Biochemist: The target is a CRISPR type III-associated protein domain-containing protein from Actinomycetes, possibly just one domain of it, and the binder is a 64-residue minibinder.

Target sequence: MVALTTAPQPQQLVVRIEFHGPFRVGTGLTRLGVATVDDDNPLPSASLKGLMRASARRLLPDGGLLIDQVFGAARRPSPWYWSDAVFPHDGVTRKPRARIAIDAELGVAQENHLFVADEHWARTAEFTVTKAAPLSPDETDEHLTVLACAAAGVHSLGGDRRRGLGWVTCTPLVPRLDDALLDRFEALRARTSAAASARPAPPTPRQTSSTARQEAHRG

Starting binder: GSAPDFSEALRALRSGEVTVDEVQAQYDKLERENPDAAEESEQLGAMLNLLRVLEERSRERARQ

A model of the two together, with the target as the first chain:
């Protein structure tokens, strides 16, 4: 490693969020089973972490151990800290949205069956994931590679009213997603996939459901 | 396999053989024809988002 004019190894992920439509976050009281968020914190750290963990699982299907090392597990806290999303000045508004319900009895929908549902509107936000426990330089680079790609893989905040309302683009600003980072991520994918393939398959039927039974009899 | 290989899709995108929109069209077709493959569809969706971010950076580089 040659010392350059660039900064030393990053110790955090910085992500820009661009919103492509309205979103609803943390308004699912008991129905969603998550804590209610107020208008002062519309996109909390726990939601961002969960979205990124799900993205990491999709991008690294055989990488469960590495994902647990980065995001934490029941007996292993994450070495990283997620911030809440920070919005620019005047960056979030709440707008009511009328919805129409149809009266099934007579098919007349125009009576008093409109519902108002709150939506949040924003253009951009930013959040960070900061190292909060000691890691070697190699571990730090490995974790940031996973975190950056996981962030880039996020495309929805939830609230699927049509076909992915709440569409977003999450762009890593630090470290930037470039060809070198993606090459390192592909090496991680290959490594985790090779380790999973070397493990003996458990002695189970061909499928977990009734598919194995069907093959045995239809063959 | 019904799911495209990430490394093959990335190689084709990086070489200019395909665009992210072309890969998206293949994904949409797969999802339409295989509605029971939700886990594979979610994996491909995350891959496509990552590749869209990379493609946008490539276009920025080409303009400089």

Where does the binder sit?

Structural biologist: Its first and third helices cover a nonpolar patch that includes the target's Leu59, Ala152, Leu177 and Leu182. Charged target residues such as Arg58, Asp179 and Asp183 line the rim. All the structures and effects on binding here are computed, not measured.

Biochemist: What does A3I do to the binder?

Structural biologist: Predicted affinity is about unchanged. Position 3 lies in a loop, where neither alanine nor isoleucine keeps in contact with the target. The starting design remains the parent.

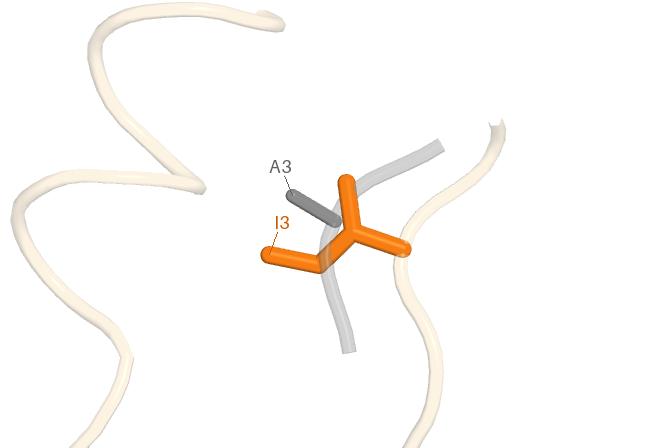
A3I, with the old side chain gray and the new one orange; target residues, blue in these close-ups, are too distant to be drawn. In every panel, a dashed line is a polar contact in that particular model; a bond that most other predictions lack is treated as absent in the text.

Biochemist: And A46L?

Structural biologist: Predicted affinity falls sharply. The binder's Ala46, in helix 3, rests against the target's Arg58 and Leu59, and with leucine there the complex cannot be modelled reliably. The space is probably too tight for it, so alanine stays.

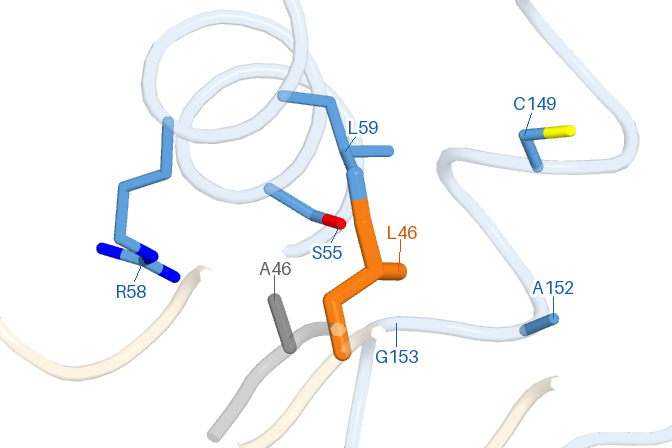
A46L beside target Ser55, Arg58, Leu59 and Gly153.

Biochemist: How does N49E/E60N fare?

Structural biologist: It is disfavored by the calculation and dropped. In helix 3, the binder's Asn49 hydrogen-bonds to the target's His155 and Gly153 backbone, while Glu60 has no lasting partner. The mutant's placement is uncertain. Glutamate cannot donate hydrogen bonds as asparagine does, which may matter, but the two substitutions are not separated.

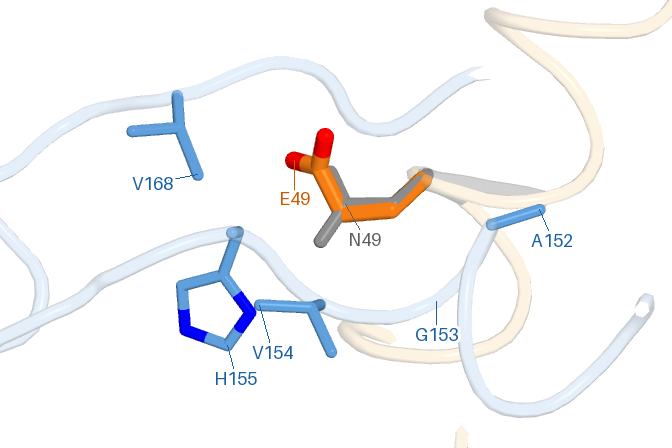
N49E near target Gly153, Val154 and His155.

Biochemist: What about A9L?

Structural biologist: This is expected to enhance affinity, and the mutant becomes the parent. Neither alanine nor leucine at this helix 1 position makes steady contact with the target, so the interface offers no explanation. Leucine might improve the binder's internal packing, but that is a guess.

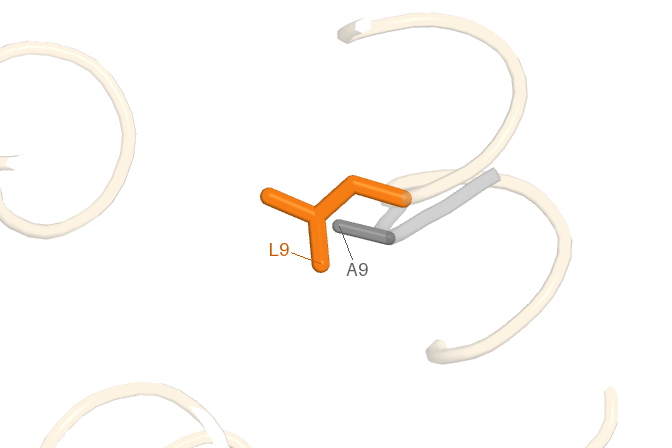
A9L, with no target residue near enough to be drawn.

Biochemist: What happens with R14N/A46Q?

Structural biologist: The pair is expected to hurt badly and is not kept. The binder's Arg14, in helix 1, forms salt bridges with the target's Asp179 and Asp183, which neutral asparagine cannot do. Glutamine also brings bulk to where Ala46 meets target Arg58 and Leu59. No dependable binding mode emerges, and either substitution could be responsible.

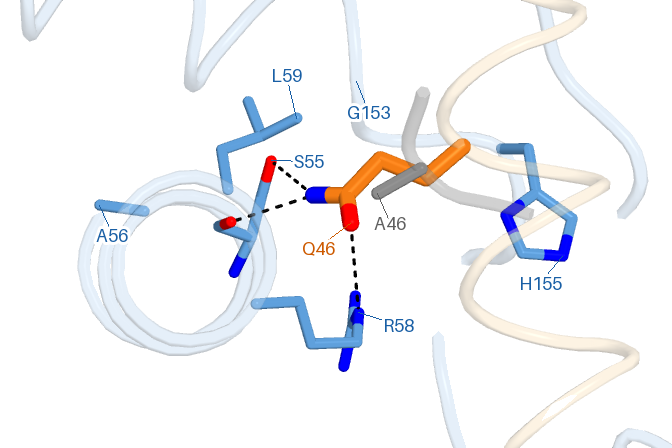
A46Q among target Ser55, Arg58, Leu59 and Gly153.

Biochemist: And R14G/E31Q?

Structural biologist: Predicted affinity falls steeply, so the parent stands. Glycine removes the side chain that bridges to target Asp179 and Asp183, and it tends to weaken helices. Glutamine neutralizes the binder's Glu31, which lies in helix 2 against target Arg162. The mutant has no trustworthy pose. I suspect the loss of Arg14, though it is never replaced on its own.

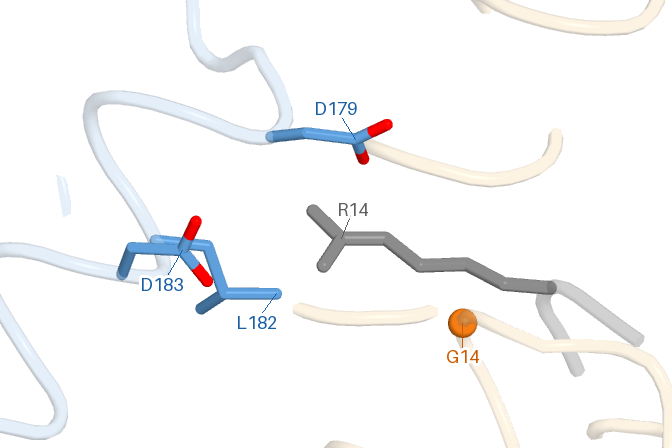
R14G opposite target Asp179, Leu182 and Asp183.

Biochemist: What does A46T give?

Structural biologist: A large rise in predicted affinity, and a new parent. Threonine keeps alanine's contacts with target Arg58 and Leu59, reaches Ser55 and Gly153 as well, and hydrogen-bonds to Arg58. It seems compact enough to fit where leucine does not, while supplying a hydroxyl.

The surroundings shift too. The binder's Asp5 and Ser7 pick up polar contacts with target Arg189, while its Asn49 gives up the hydrogen bonds to Gly153 and His155.

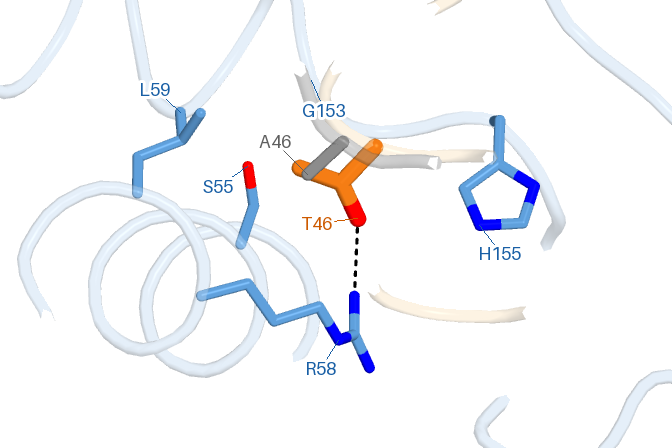
A46T surrounded by target Ser55, Arg58, Leu59, Gly153 and His155.

Biochemist: How about L50F/S58M?

Structural biologist: The calculation favors it, and both substitutions are carried forward. In helix 3, the binder's Phe50 touches the same target residues as leucine did: Leu59, Cys149, Ala152, Leu177 and Leu182. The ring may fill that nonpolar hollow more completely. The binder's Ser58 only grazes target Asp179, and methionine has no steady partner.

Elsewhere, binder Glu39 gains a salt bridge with target Arg58, Asp5 loses its bridge, and Phe6 trades target Leu182 and Glu186 for Leu59. Phe50 is the likelier contributor, but nothing isolates it.

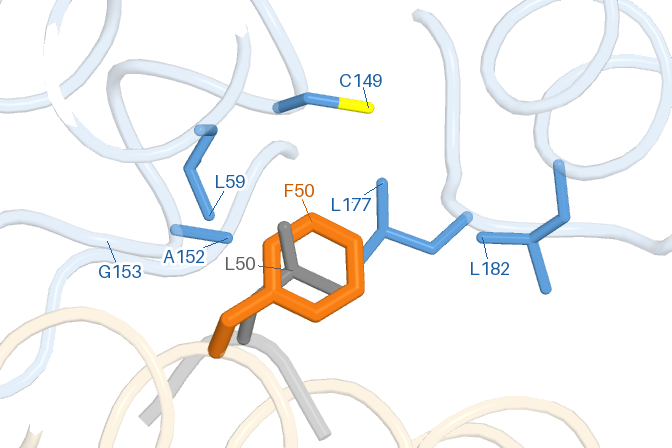
L50F amid target Leu59, Cys149, Ala152, Leu177 and Leu182.

Biochemist: What is the effect of M47Q/R57N?

Structural biologist: Predicted affinity holds about level, so the parent is unchanged. Both positions are in helix 3, and 47 makes no steady target contact either way. The binder's Arg57 forms a salt bridge with target Asp178 but sits close to the like charge of Arg176. Asparagine gives up both and hydrogen-bonds to the target's Leu177 backbone, while binder Arg61 also loses its bridge to Asp178. The gains and losses may cancel.

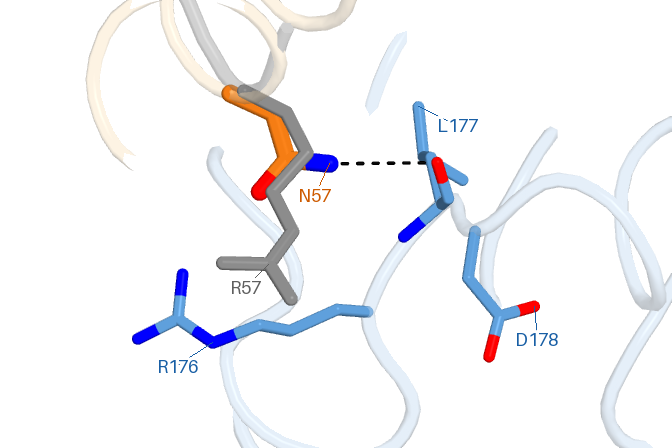
R57N alongside target Arg176, Leu177 and Asp178.

Biochemist: And E31V?

Structural biologist: It is expected neither to help nor to hurt, and glutamate stays. In this parent, Glu31 forms a salt bridge with target Arg163, whereas valine makes no lasting contact. The bridge appears dispensable, perhaps because water competes for exposed charges. That also hints that Arg14 was the costlier loss in R14G/E31Q, although the replacement and the parent differ.

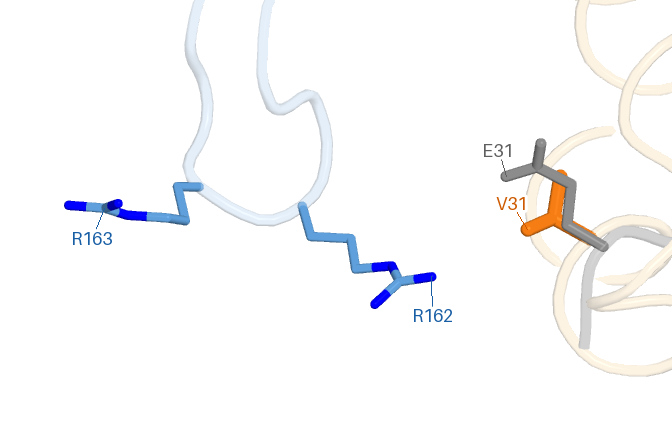
E31V near target Arg162 and Arg163.

Biochemist: What does N49S do?

Structural biologist: The calculation shows no real preference, and the parent keeps asparagine. The binder's Asn49 now hydrogen-bonds to target Trp167 and the backbone of Val154 and Val168, and it leans on His155. Serine bonds to the backbone of Ala152 and Val154 and touches Gly153 and His155. Either small polar side chain seems able to satisfy this stretch of target backbone.

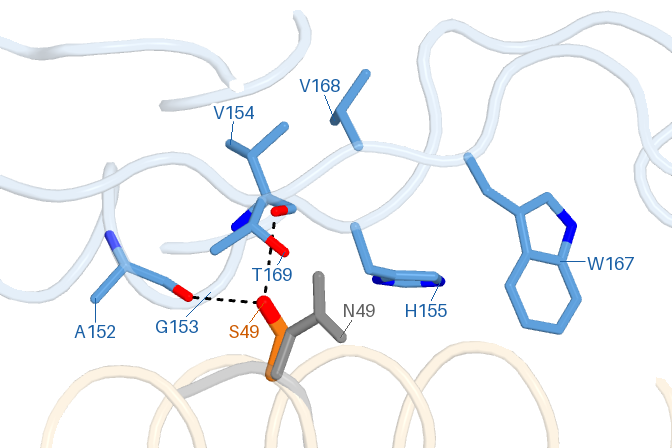
N49S beside target Ala152, Val154, His155, Trp167 and Val168.

Biochemist: How does E39R come out?

Structural biologist: Predicted affinity hardly moves, and the substitution is not adopted. The binder's Glu39, in helix 3, pairs with target Arg58, while arginine finds no steady partner. Since even reversing the charge is tolerated, that salt bridge probably contributes little.

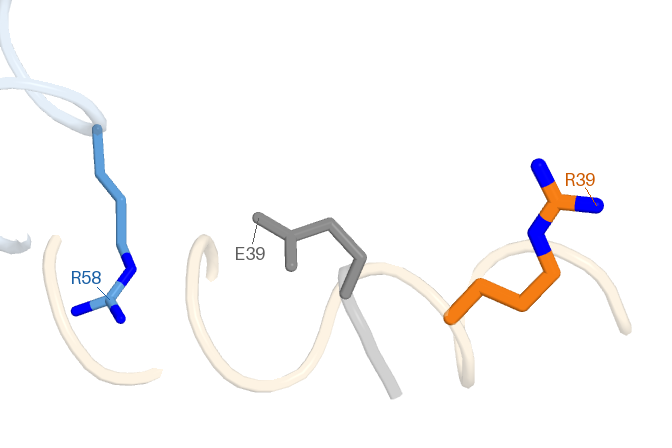
E39R with target Arg58.

Biochemist: And N49W/E60D?

Structural biologist: This mutant is expected to reduce affinity greatly and is discarded. Tryptophan lies against target His155, Trp167 and Thr169 and hydrogen-bonds to Thr169 and the Val168 backbone, but loses asparagine's bonds to Val154 and Trp167. The shorter Asp60 lacks the salt bridge that Glu60 now makes with target Arg176.

Binder Phe50 also loses touch with Leu177, and the salt bridges from Glu39 and Arg57 disappear. The large ring may displace helix 3 despite making contacts of its own, though Asp60 could share the blame.

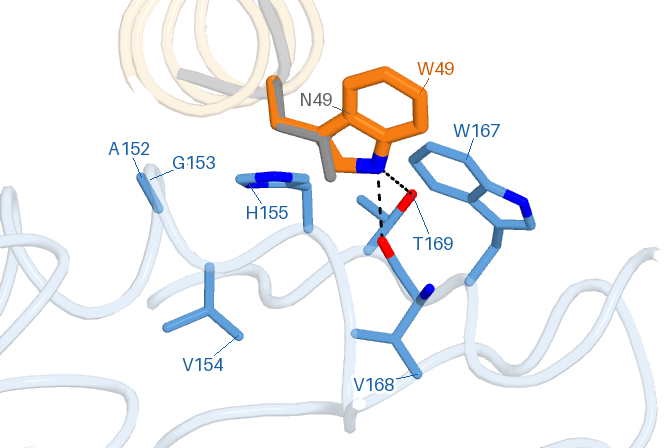
N49W against target His155, Trp167, Val168 and Thr169.

Biochemist: What about T46S?

Structural biologist: No appreciable change in affinity is predicted, so threonine stays. Serine keeps the hydrogen bond to target Arg58 and adds one to the Gly153 backbone, while losing contact with Ser55 and Leu59. Taken with the alanine and leucine results, this suggests that position 46 rewards a hydroxyl on a small side chain, with threonine's methyl optional.

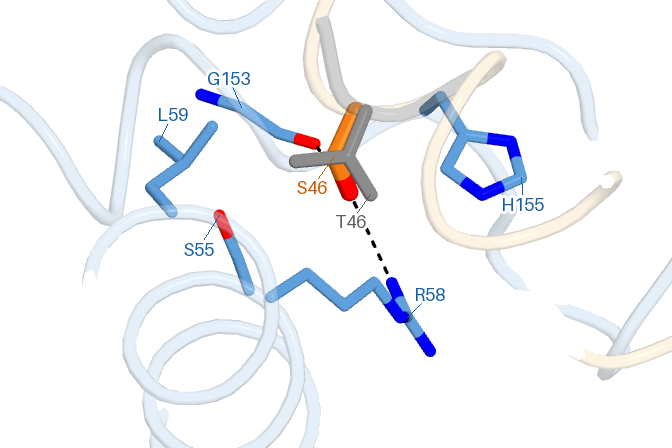
T46S among target Ser55, Arg58, Leu59 and Gly153.

Biochemist: And G45A?

Structural biologist: It is about neutral in the calculation and is not retained. The binder's Gly45, in helix 3, just brushes target His155. Alanine makes fuller contact, and binder Arg52 comes to rest on target Trp167. There is apparently room for a methyl but little to gain from it.

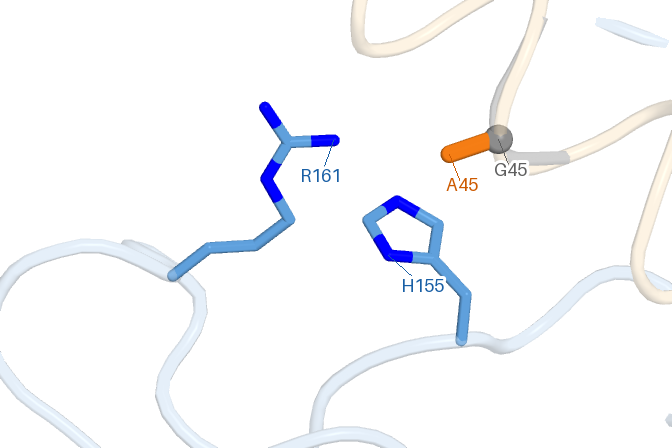
G45A near target His155 and Arg161.

Biochemist: Which design is best overall?

Structural biologist: The one carrying A9L/A46T/L50F/S58M. Its predicted affinity is far above that of the starting binder, and its interface is modelled with confidence.

Final binder: GSAPDFSELLRALRSGEVTVDEVQAQYDKLERENPDAAEESEQLGTMLNFLRVLEERMRERARQ

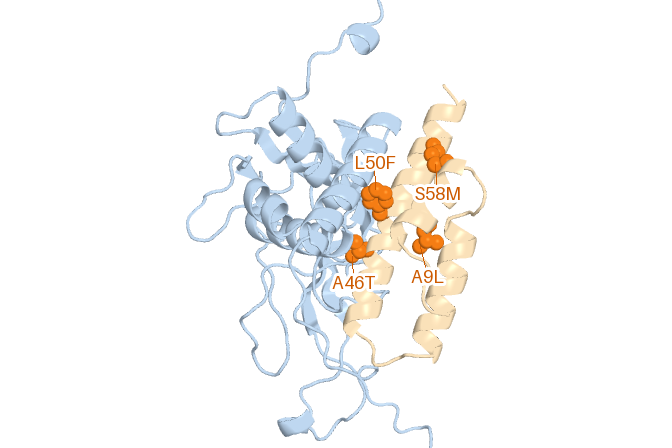
The final complex, with the target pale blue, the binder pale orange and the side chains that differ from the start as orange spheres.

Biochemist: So what does this target want from a binder?

Structural biologist: The predictions favor a helix 3 with threonine or serine at 46, hydrogen-bonding to target Arg58, and a small polar residue at 49, asparagine or serine, meeting the backbone around target Val154. Position 50 suits a large nonpolar side chain, probably phenylalanine, in the hollow between target Leu59, Leu177 and Leu182. The binder's Val53 and Leu54 extend that nonpolar face, though neither is varied.

On helix 1, the predictions favor keeping Arg14 opposite target Asp179 and Asp183, with the caveat that the evidence comes from double mutants. They also favor leucine at 9, for reasons the contacts do not reveal. The salt bridges from binder positions 31, 39 and 57 look negotiable.

The clearest thing to avoid is bulk at 46. Glutamate or tryptophan at 49 and the loss of Arg14 also look risky, since each appears only in mutants that the calculation disfavors.